The target was an Hfq-related domain-containing protein from Cyanophyceae, possibly a single domain of it, with this sequence: MSTELDVKLPSFRQLQTLIQEESEVEIKLITNDLLVGKVRWQDNFCICLLDHYDQPTIVWKQAIVFLKPKP

The starting design was an antibody Fv with these heavy and light variable domains: VH: EVQLVQSGGDLVQPGGSLRLSCAVSGFTISDYVMTWVRQAPGRGLEWVSLILVSGKTHYADSVKGRFTISRDNSKNTLYLQMNSLRVEDTAVYYCARVQPSGIGKWPIYYWGQGTLVTVSS VL: DIQMTQSPSALSASVGDRVTITCQASQDVVFFLNWYQQKPGKAPKLLIYDASKLQTGVPSRFSGGGSGTDFTFTISSLQPEDIATYYCHQDRRYPQTFGQGTKVELK

Co-folded model of the target and the binder:
């Protein structure tokens, strides 16, 4: 398993664009929980989601069913 | 035991000033998002202001520039400084704690008892 | 600003009736929609948060549904103690906003 950041992946590149644009996203977790917020940062395994009360949650990417940009 | 005890309501003339207080117990005020909600007599609820854990503030357009939300962590007390008061500011004012209820979920759960502010000449 | 429109503004119902209140947001609020009960002279009480989740200690006859812009609040069997005014509330965007309220009375 590589610990290096793989910036070539389309999923990584698209998420990086959402971070740079400060776009809000909707995230469905494998627990069936729905989260909404802005992604502050990402690495190979995780994202940091900032909610509308400025509270961070680190979410493991493997726990995400889908991530959908919100207009 | 969480308690929010309000004080500072009064009758004031238009253009006057008043400071509302909300003394809290059972929690440390700086650890939570705090909010003010008001209700004019016979009318619905109106969100007024809130202060985030970081200290960042937000205001309704109708009060922006006239009202200031603040907290004094040493006194465990929330304040609403109201300046340039207008007749339409007449309401019962509630302080409340925004309760984390899971990841990304912040409903208003704990409320003060309300205090009446009357603005009339 | 996101406007919240409740329907109806008032209703009369008998004990045991099913009561339904709707709330429409002028913009998408996803699930960031809460329902409060308020009795005269009292602070509001949270019943439903996140559109459909029942707050601890709230009777199961209360329920909520919907997402996006169209939401419902239901009392499956009205009890005398449910006579109150009910408010929806969005906290997705600042300024946070409430519906105008729905007054529920006994017939």
């Amino acid at each position: 398993m590589s610990t290096e950041l793989d910036v070539k992946l389309p999923s990584f590149r698209q998420l990086q664009t959402l971070i740079q644009e400060e776009s809000e996203v909707e995230i469905k977790l494998i627990t069936n929980d729905l989260l909404v917020g802005k992604v502050r940062w990402q690495d190979n395994f995780c994202i940091c989601l900032l909610d509308h009360y400025d509270q961070p949650t680190i979410v493991w990417k493997q726990a995400i069913v889908f991530l959908k940009p919100k207009p | 035991e969480v308690q929010l005890v309000q004080s500072g309501g009064d009758l004031v003339q238009p253009g006057g000033s008043l400071r509302l207080s909300c003394a809290v117990s059972g929690f440390t005020i700086s650890d939570y998002v705090m909010t003010w909600v008001r209700q004019a007599p016979g009318r619905g609820l109106e969100w007024v202001s809130l202060i985030l854990v970081s200290g960042k503030t937000h205001y309704a357009d109708s009060v922006k520039g006239r009202f200031t939300i603040s907290r004094d962590n040493s006194k465990n007390t929330l304040y609403l400084q109201m300046n340039s008061l207008r007749v339409e500011d007449t309401a019962v004012y509630y302080c409340a704690r925004v309760q984390p209820s899971g990841i990304g979920k912040w409903p208003i759960y704990y409320w003060g008892q309300g205090t009446l502010v009357t603005v009339s000449s | 600003d996101i406007q919240m429109t409740q329907s109806p503004s008032a209703l009369s119902a008998s004990v045991g009736d099913r009561v339904t209140i709707t709330c429409q947001a002028s913009q998408d609020v996803v699930f960031f929609l809460n329902w409060y009960q308020q009795k005269p002279g009292k602070a509001p009480k949270l019943l439903i948060y996140d559109a459909s989740k029942l707050q601890t200690g709230v009777p199961s006859r209360f329920s909520g549904g919907g997402s996006g812009t169209d939401f419902t609040f239901t009392i499956s069997s009205l009890q005398p103690e449910d006579i109150a005014t009910y408010y929806c509330h969005q906290d997705r965007r600042y300024p946070q906003t409430f519906g105008q309220g729905t007054k529920v009375e006994l017939k």

The site comprised the target's strand residues Leu34, Leu35, Val36, Asp51, Asp54, Gln55 and Thr57, and its loop residues Glu24, His52, Tyr53 and Lys70. Numbering runs sequentially along each chain, and antibody residues are always marked heavy or light. The structures and binding effects described here may be believable, but all were computed and none was measured.

In the starting design, target Tyr53 lay against heavy Val33, Leu50, Leu52, Val98 and Trp106 and made hydrogen bonds with light Asp91 and Gln96. Heavy Ile103 rested on target Leu35 and Thr57, while light Val30, Phe31 and Phe32 covered target Leu34, Val36 and His52. Salt bridges joined light Asp28 to target Lys70, and light Arg92 and Arg93 to target Glu24. Each trial was made from, and compared with, the working design, meaning the best one so far.

Trial 1 changed heavy Trp106 to Leu and light Asp91 to Gln, and the result was a poorer predicted binder. The tryptophan, in CDR-H3, had hydrogen bonded to target Asp51 and lain against Tyr53 and Gln55. Leucine, smaller and with no side-chain donor, held no lasting contact. Light Gln91, in CDR-L3, kept the hydrogen bond to target Tyr53. The missing indole was therefore the more visible explanation, though the lost charge could also have mattered.

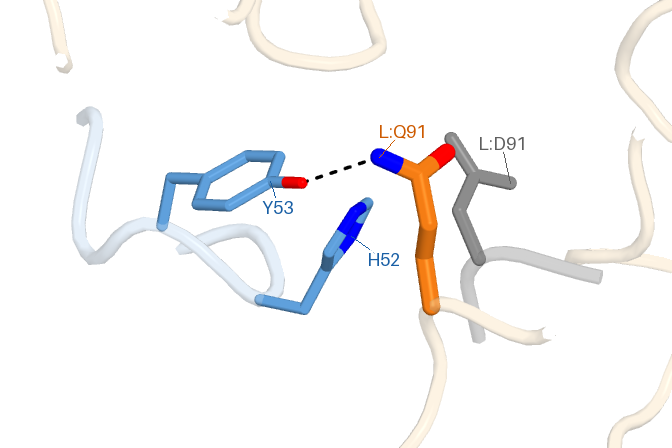
Light Asp91 to Gln beside target His52 and Tyr53, with the old side chain gray, the new one orange and target residues blue. These views use one predicted model apiece and draw its polar contacts as dashes; the text goes by what most predictions agree on, which may be fewer bonds.

Trial 2 swapped light Asp91 to Thr and light Gln96 to Tyr, for a large predicted loss. Both original CDR-L3 residues had hydrogen bonded to target Tyr53. The variant could not be placed reliably on the target, so its contacts were unknown. A short, branched threonine and a bulky tyrosine may have been unable to recreate the polar arrangement around that ring.

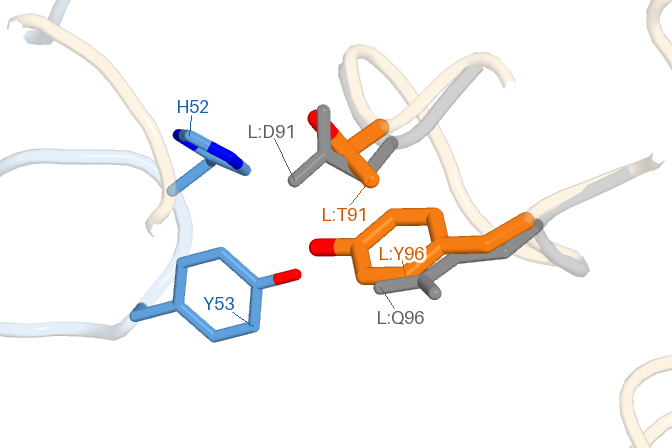
Light Asp91 to Thr and light Gln96 to Tyr near target His52 and Tyr53, overlaid on the working design's pose.

In trial 3, heavy Val53 to Gln with heavy Trp106 to Phe gave a much poorer predicted binder. No dependable binding geometry emerged. The valine, in CDR-H2, had only grazed target Gln55. Phenylalanine kept an aromatic ring at heavy 106 but, like leucine, lacked the NH that could bond to target Asp51. That suggested a need for more than hydrophobic bulk, although neither replacement was tested alone.

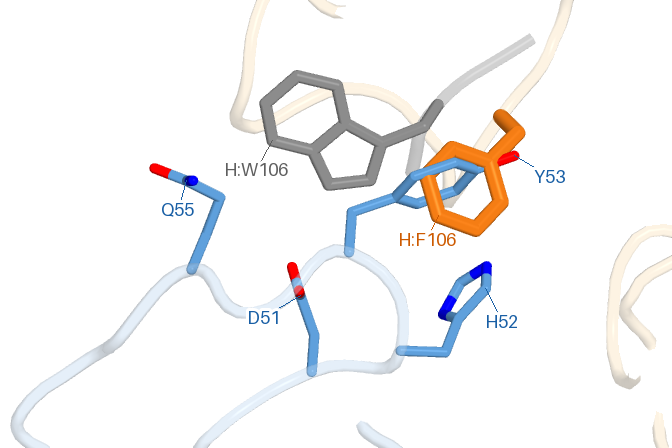
Heavy Trp106 to Phe, superimposed on the working design's pose, with target Asp51, His52, Tyr53 and Gln55.

Trial 4 paired light Phe32 to Tyr with light Asp91 to Asn and brought a predicted loss. The new tyrosine, in CDR-L1, still lay against target Val36 and His52 and added a hydrogen bond to the Val36 backbone. Light Asn91 bonded to target His52 through its own backbone, and light Tyr94 gained a bond to the His52 backbone. However, the link from light 91 to target Tyr53 was gone. The new bonds may not have made up for removing the carboxylate, a strong acceptor for a tyrosine hydroxyl.

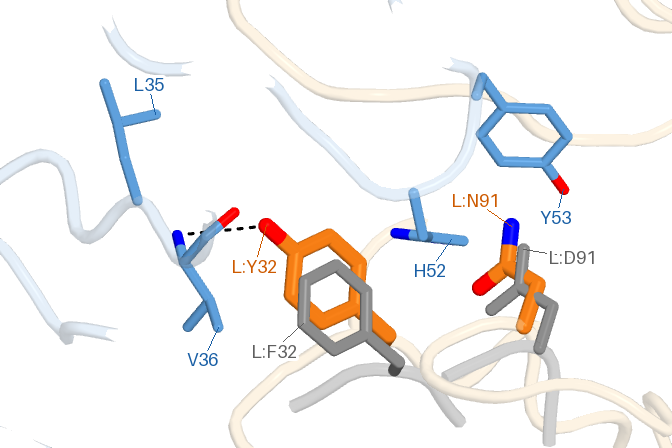
Light Phe32 to Tyr and light Asp91 to Asn, with target Leu35, Val36, His52 and Tyr53.

Trial 5, light Val30 to Asp plus light Asp91 to Leu, produced a poorer predicted binder. The antibody settled in a different pose. Light Val30 had rested on target Val36, whereas the aspartate formed a salt bridge with target Arg40. Light Leu91 could not hydrogen bond through its side chain and found no consistent partner. Putting a charge at a nonpolar contact and a nonpolar group at a polar one probably disfavored the original arrangement.

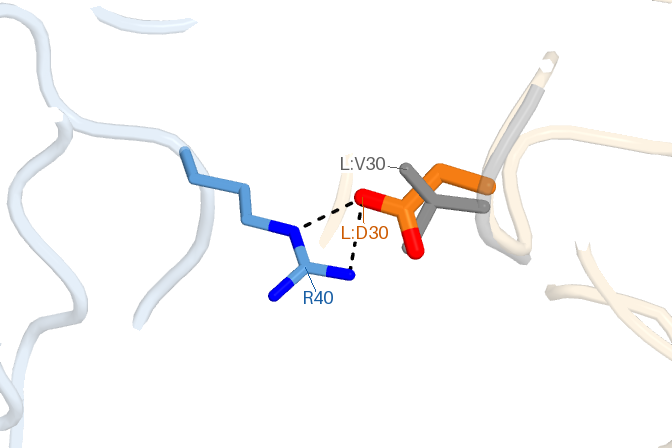
Light Val30 to Asp with target Arg40, the earlier binder overlaid on the new pose.

Trial 6 changed heavy Leu52 to Ala and heavy Gly104 to Ala, leaving predicted binding about level. In CDR-H2, the leucine had covered target Tyr53 and Asp54, while alanine only brushed Tyr53. In CDR-H3, the added methyl at heavy 104 turned a marginal contact with target Asp51 into a closer one, and heavy Val53 also settled against target Gln55. These changes may have offset each other. The starting design remained the working design.

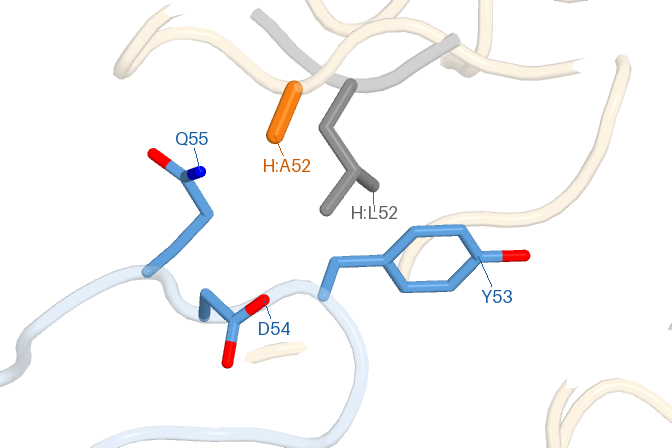
Heavy Leu52 to Ala, with target Tyr53, Asp54 and Gln55.

A large predicted loss followed in trial 7, which swapped heavy Leu50 to Thr and light Arg92 to Gly. The complex was too uncertain for its contacts to be read. The leucine, in CDR-H2, had formed part of the nonpolar wall around target Tyr53, and the CDR-L3 arginine had paired with target Glu24. Threonine offered less nonpolar surface and glycine no side chain, so either could have been responsible.

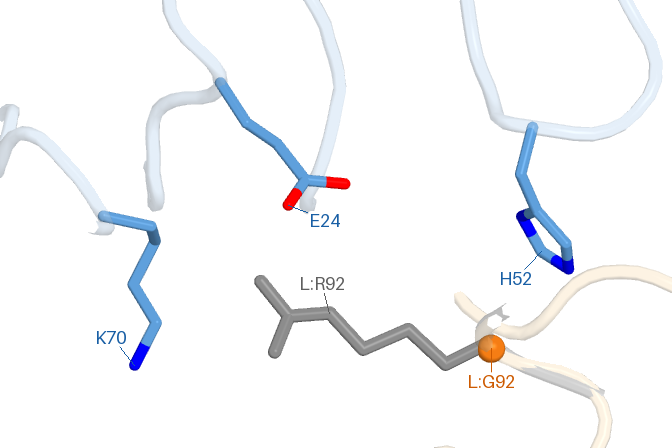
Light Arg92 to Gly, placed on the working design's pose, with target Glu24, His52 and Lys70.

Trial 8 combined heavy Val98 to Asp with light Arg92 to Glu, and this was a far poorer predicted binder. It had no trustworthy placement on the target. Heavy Val98, in CDR-H3, had touched target Tyr53, where a partly buried charge would probably be costly. Glutamate at light 92 would have faced the like charge of target Glu24. Both were reasonable causes, and the trial could not separate them.

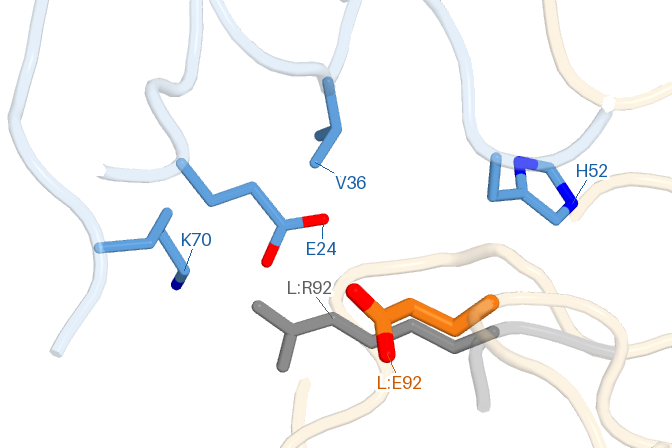
Light Arg92 to Glu, overlaid on the working design's pose, with target Glu24, Val36, His52 and Lys70.

Trial 9 swapped heavy Asp31 to Asn and heavy Ile108 to Tyr, for a predicted gain. Heavy 31, in CDR-H1, had no persistent target contact before or after. Heavy 108, in CDR-H3, went from none to a faint touch on target Tyr53. These contacts did little to explain the gain, which might have come from loop shape or from shedding a negative charge near a fairly acidic site. Both swaps entered the working design.

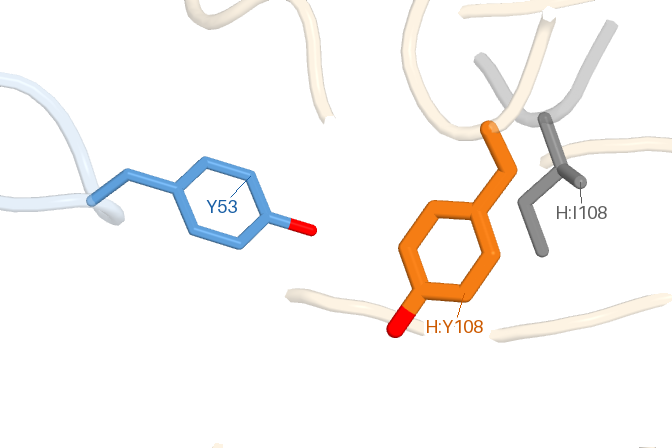
Heavy Ile108 to Tyr near target Tyr53.

In trial 10, heavy Ser101 to Asn and heavy Tyr108 to Phe made little predicted difference. In the working design, the CDR-H3 serine had sat against target Asp51 and hydrogen bonded to it, while asparagine made only glancing contact. Phenylalanine lost the faint touch on target Tyr53. Neither the serine's bond nor the tyrosine's hydroxyl seemed essential, and the swaps were not kept.

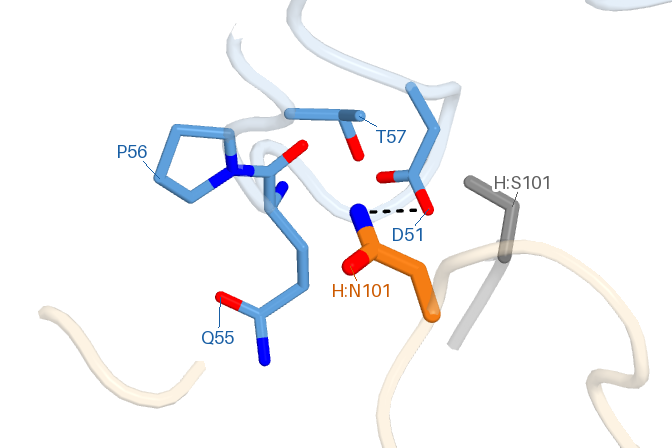
Heavy Ser101 to Asn, with target Asp51, Gln55, Pro56 and Thr57.

Trial 11 changed heavy Pro107 to Lys and light Arg92 to Tyr, yielding a better predicted binder. Heavy 107, in CDR-H3, stayed clear of the target in both forms. Light Tyr92 replaced the salt bridge to target Glu24 with a hydrogen bond and laid its ring against that residue, while light Asp91 lost a hydrogen bond it had been making to target His52. A positive charge was evidently not required at light 92. Arginine and tyrosine, unlike glycine and glutamate, both offer a long side chain with a donor, which may be what suited Glu24. Removing the proline could also have helped the heavy loop, and both swaps were carried forward.

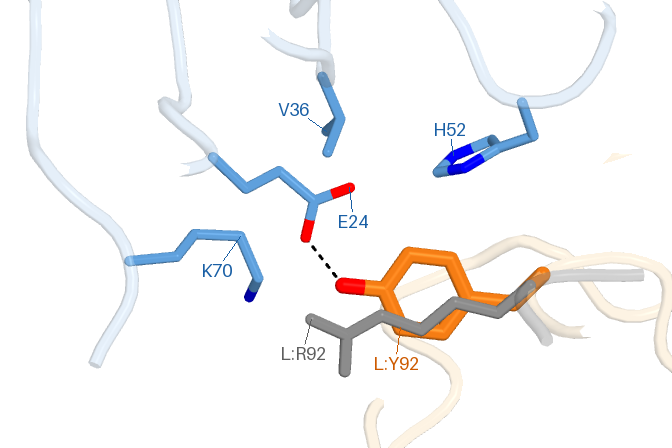
Light Arg92 to Tyr, with target Glu24, Val36, His52 and Lys70.

Trial 12, heavy Ser101 to Pro with heavy Ile103 to Phe, was about as good a predicted binder as the working design. The serine by then had no stable target contact, and proline merely skimmed target Gln55. The CDR-H3 isoleucine had touched target Leu35, whereas phenylalanine reached Leu49 and Thr57 as well. Wider nonpolar coverage brought no net benefit in this pairing, and neither swap was adopted.

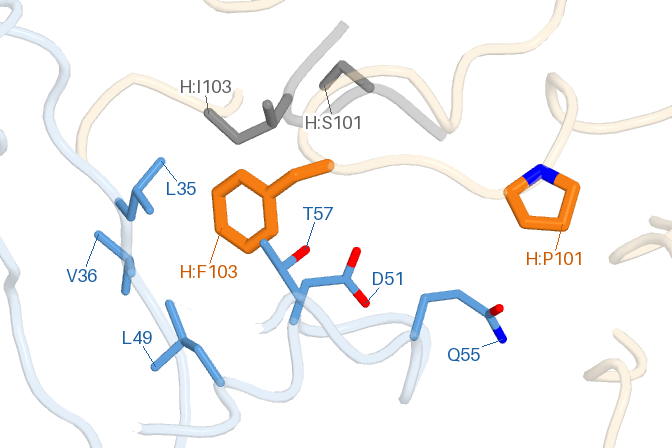
Heavy Ile103 to Phe and heavy Ser101 to Pro, with target Leu35, Val36, Leu49, Asp51, Gln55 and Thr57 and the earlier binder overlaid on the new pose.

Trial 13 swapped heavy Lys107 to Leu and heavy Tyr108 to Gln, with essentially no predicted change. Neither position engaged the target steadily before or after. This suggested that the earlier gains had not depended specifically on the lysine's charge or the ring at heavy 108. The working design stayed as it was.

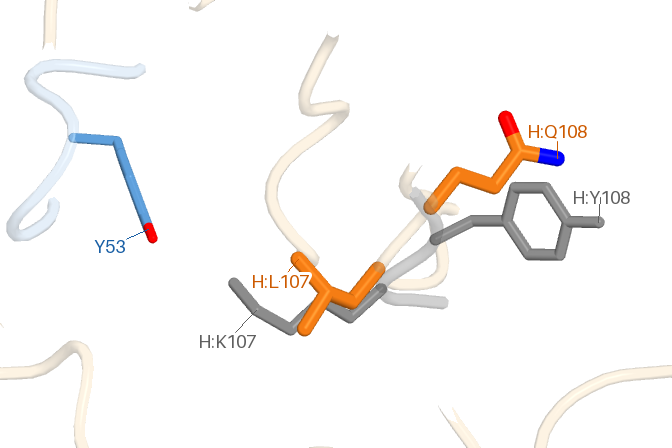
Heavy Lys107 to Leu and heavy Tyr108 to Gln, shown with target Tyr53.

Heavy Ser30 to Asp and heavy Ile103 to Pro together gave a predicted gain in trial 14. Heavy 30, in CDR-H1, remained out of steady contact. Proline kept the isoleucine's contact with target Leu35, and the backbone of heavy Ser101 gained a hydrogen bond to target Gln55. Proline restricts the backbone and may have held CDR-H3 in a favorable shape, though an effect of the aspartate could not be excluded. Both swaps joined the working design.

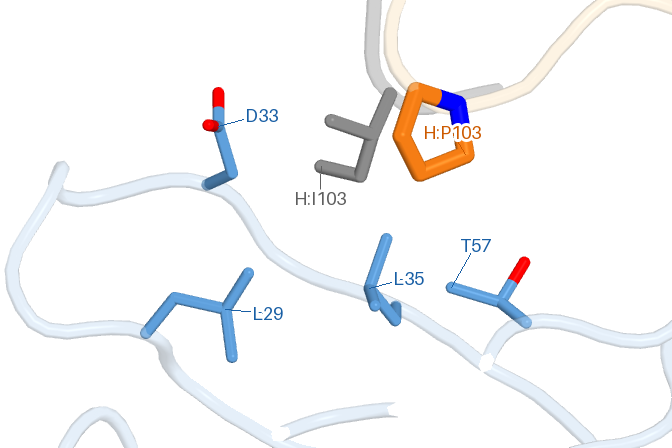
Heavy Ile103 to Pro, with target Leu29, Asp33, Leu35 and Thr57.

Trial 15 changed heavy Pro100 to Gln and light Asp91 to Ser, and the predicted loss was large. The variant had no well-defined bound arrangement. The CDR-H3 proline had lain against target Tyr53 and Gln55. Light Asp91 had both pressed against and hydrogen bonded to Tyr53, with its backbone again bonded to target His52. A flexible glutamine and a short, neutral serine probably loosened the hold on Tyr53 from both chains.

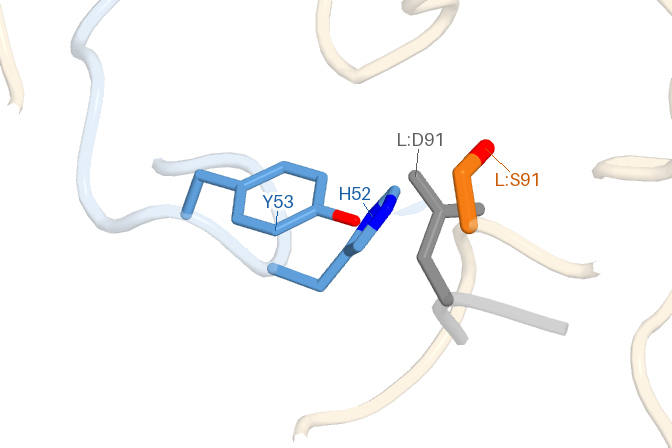
Light Asp91 to Ser, superimposed on the working design's pose, with target His52 and Tyr53.

The best design overall came from trial 14. It carried heavy Asp30, Asn31, Pro103, Lys107 and Tyr108 and light Tyr92, and was a far better predicted binder than the start, though its modelled interface was only moderately certain.

Its sequences were: VH: EVQLVQSGGDLVQPGGSLRLSCAVSGFTIDNYVMTWVRQAPGRGLEWVSLILVSGKTHYADSVKGRFTISRDNSKNTLYLQMNSLRVEDTAVYYCARVQPSGPGKWKYYYWGQGTLVTVSS VL: DIQMTQSPSALSASVGDRVTITCQASQDVVFFLNWYQQKPGKAPKLLIYDASKLQTGVPSRFSGGGSGTDFTFTISSLQPEDIATYYCHQDYRYPQTFGQGTKVELK

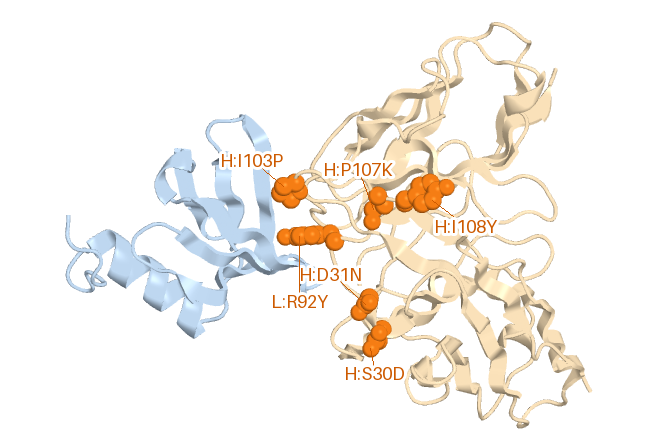
The whole final complex, with the target pale blue, the binder pale orange and side chains that differ from the start as orange spheres.

The predictions favored, above all, a close fit around target Tyr53, with nonpolar side chains at heavy 33, 52 and 100 and hydrogen bonds from light Asp91 and Gln96. Every variant that replaced light Asp91 was a poorer predicted binder, though each carried a second swap. The same caveat applied to heavy Leu50, Val98 and Trp106 and light Val30, which looked worth keeping even though they were not among the best design's main contacts.

Around that center, the models favored aromatic light Phe31 and Phe32 over target Leu34, Val36 and His52, with light Tyr94 bonded to the His52 backbone. Target Glu24 suited long donors, light Tyr92 and Arg93, while target Lys70 paired with acidic light Asp28 and lay against light Tyr92. In CDR-H3, compact heavy Pro103 covered target Leu35, and heavy Lys105 and the heavy Ser101 backbone bonded to target Gln55. Heavy 101, 107 and 108 appeared tolerant of change. The predictions argued against acids at the nonpolar contacts, against glycine or glutamate opposite target Glu24, and against trading the hold on Tyr53 for extra contacts elsewhere.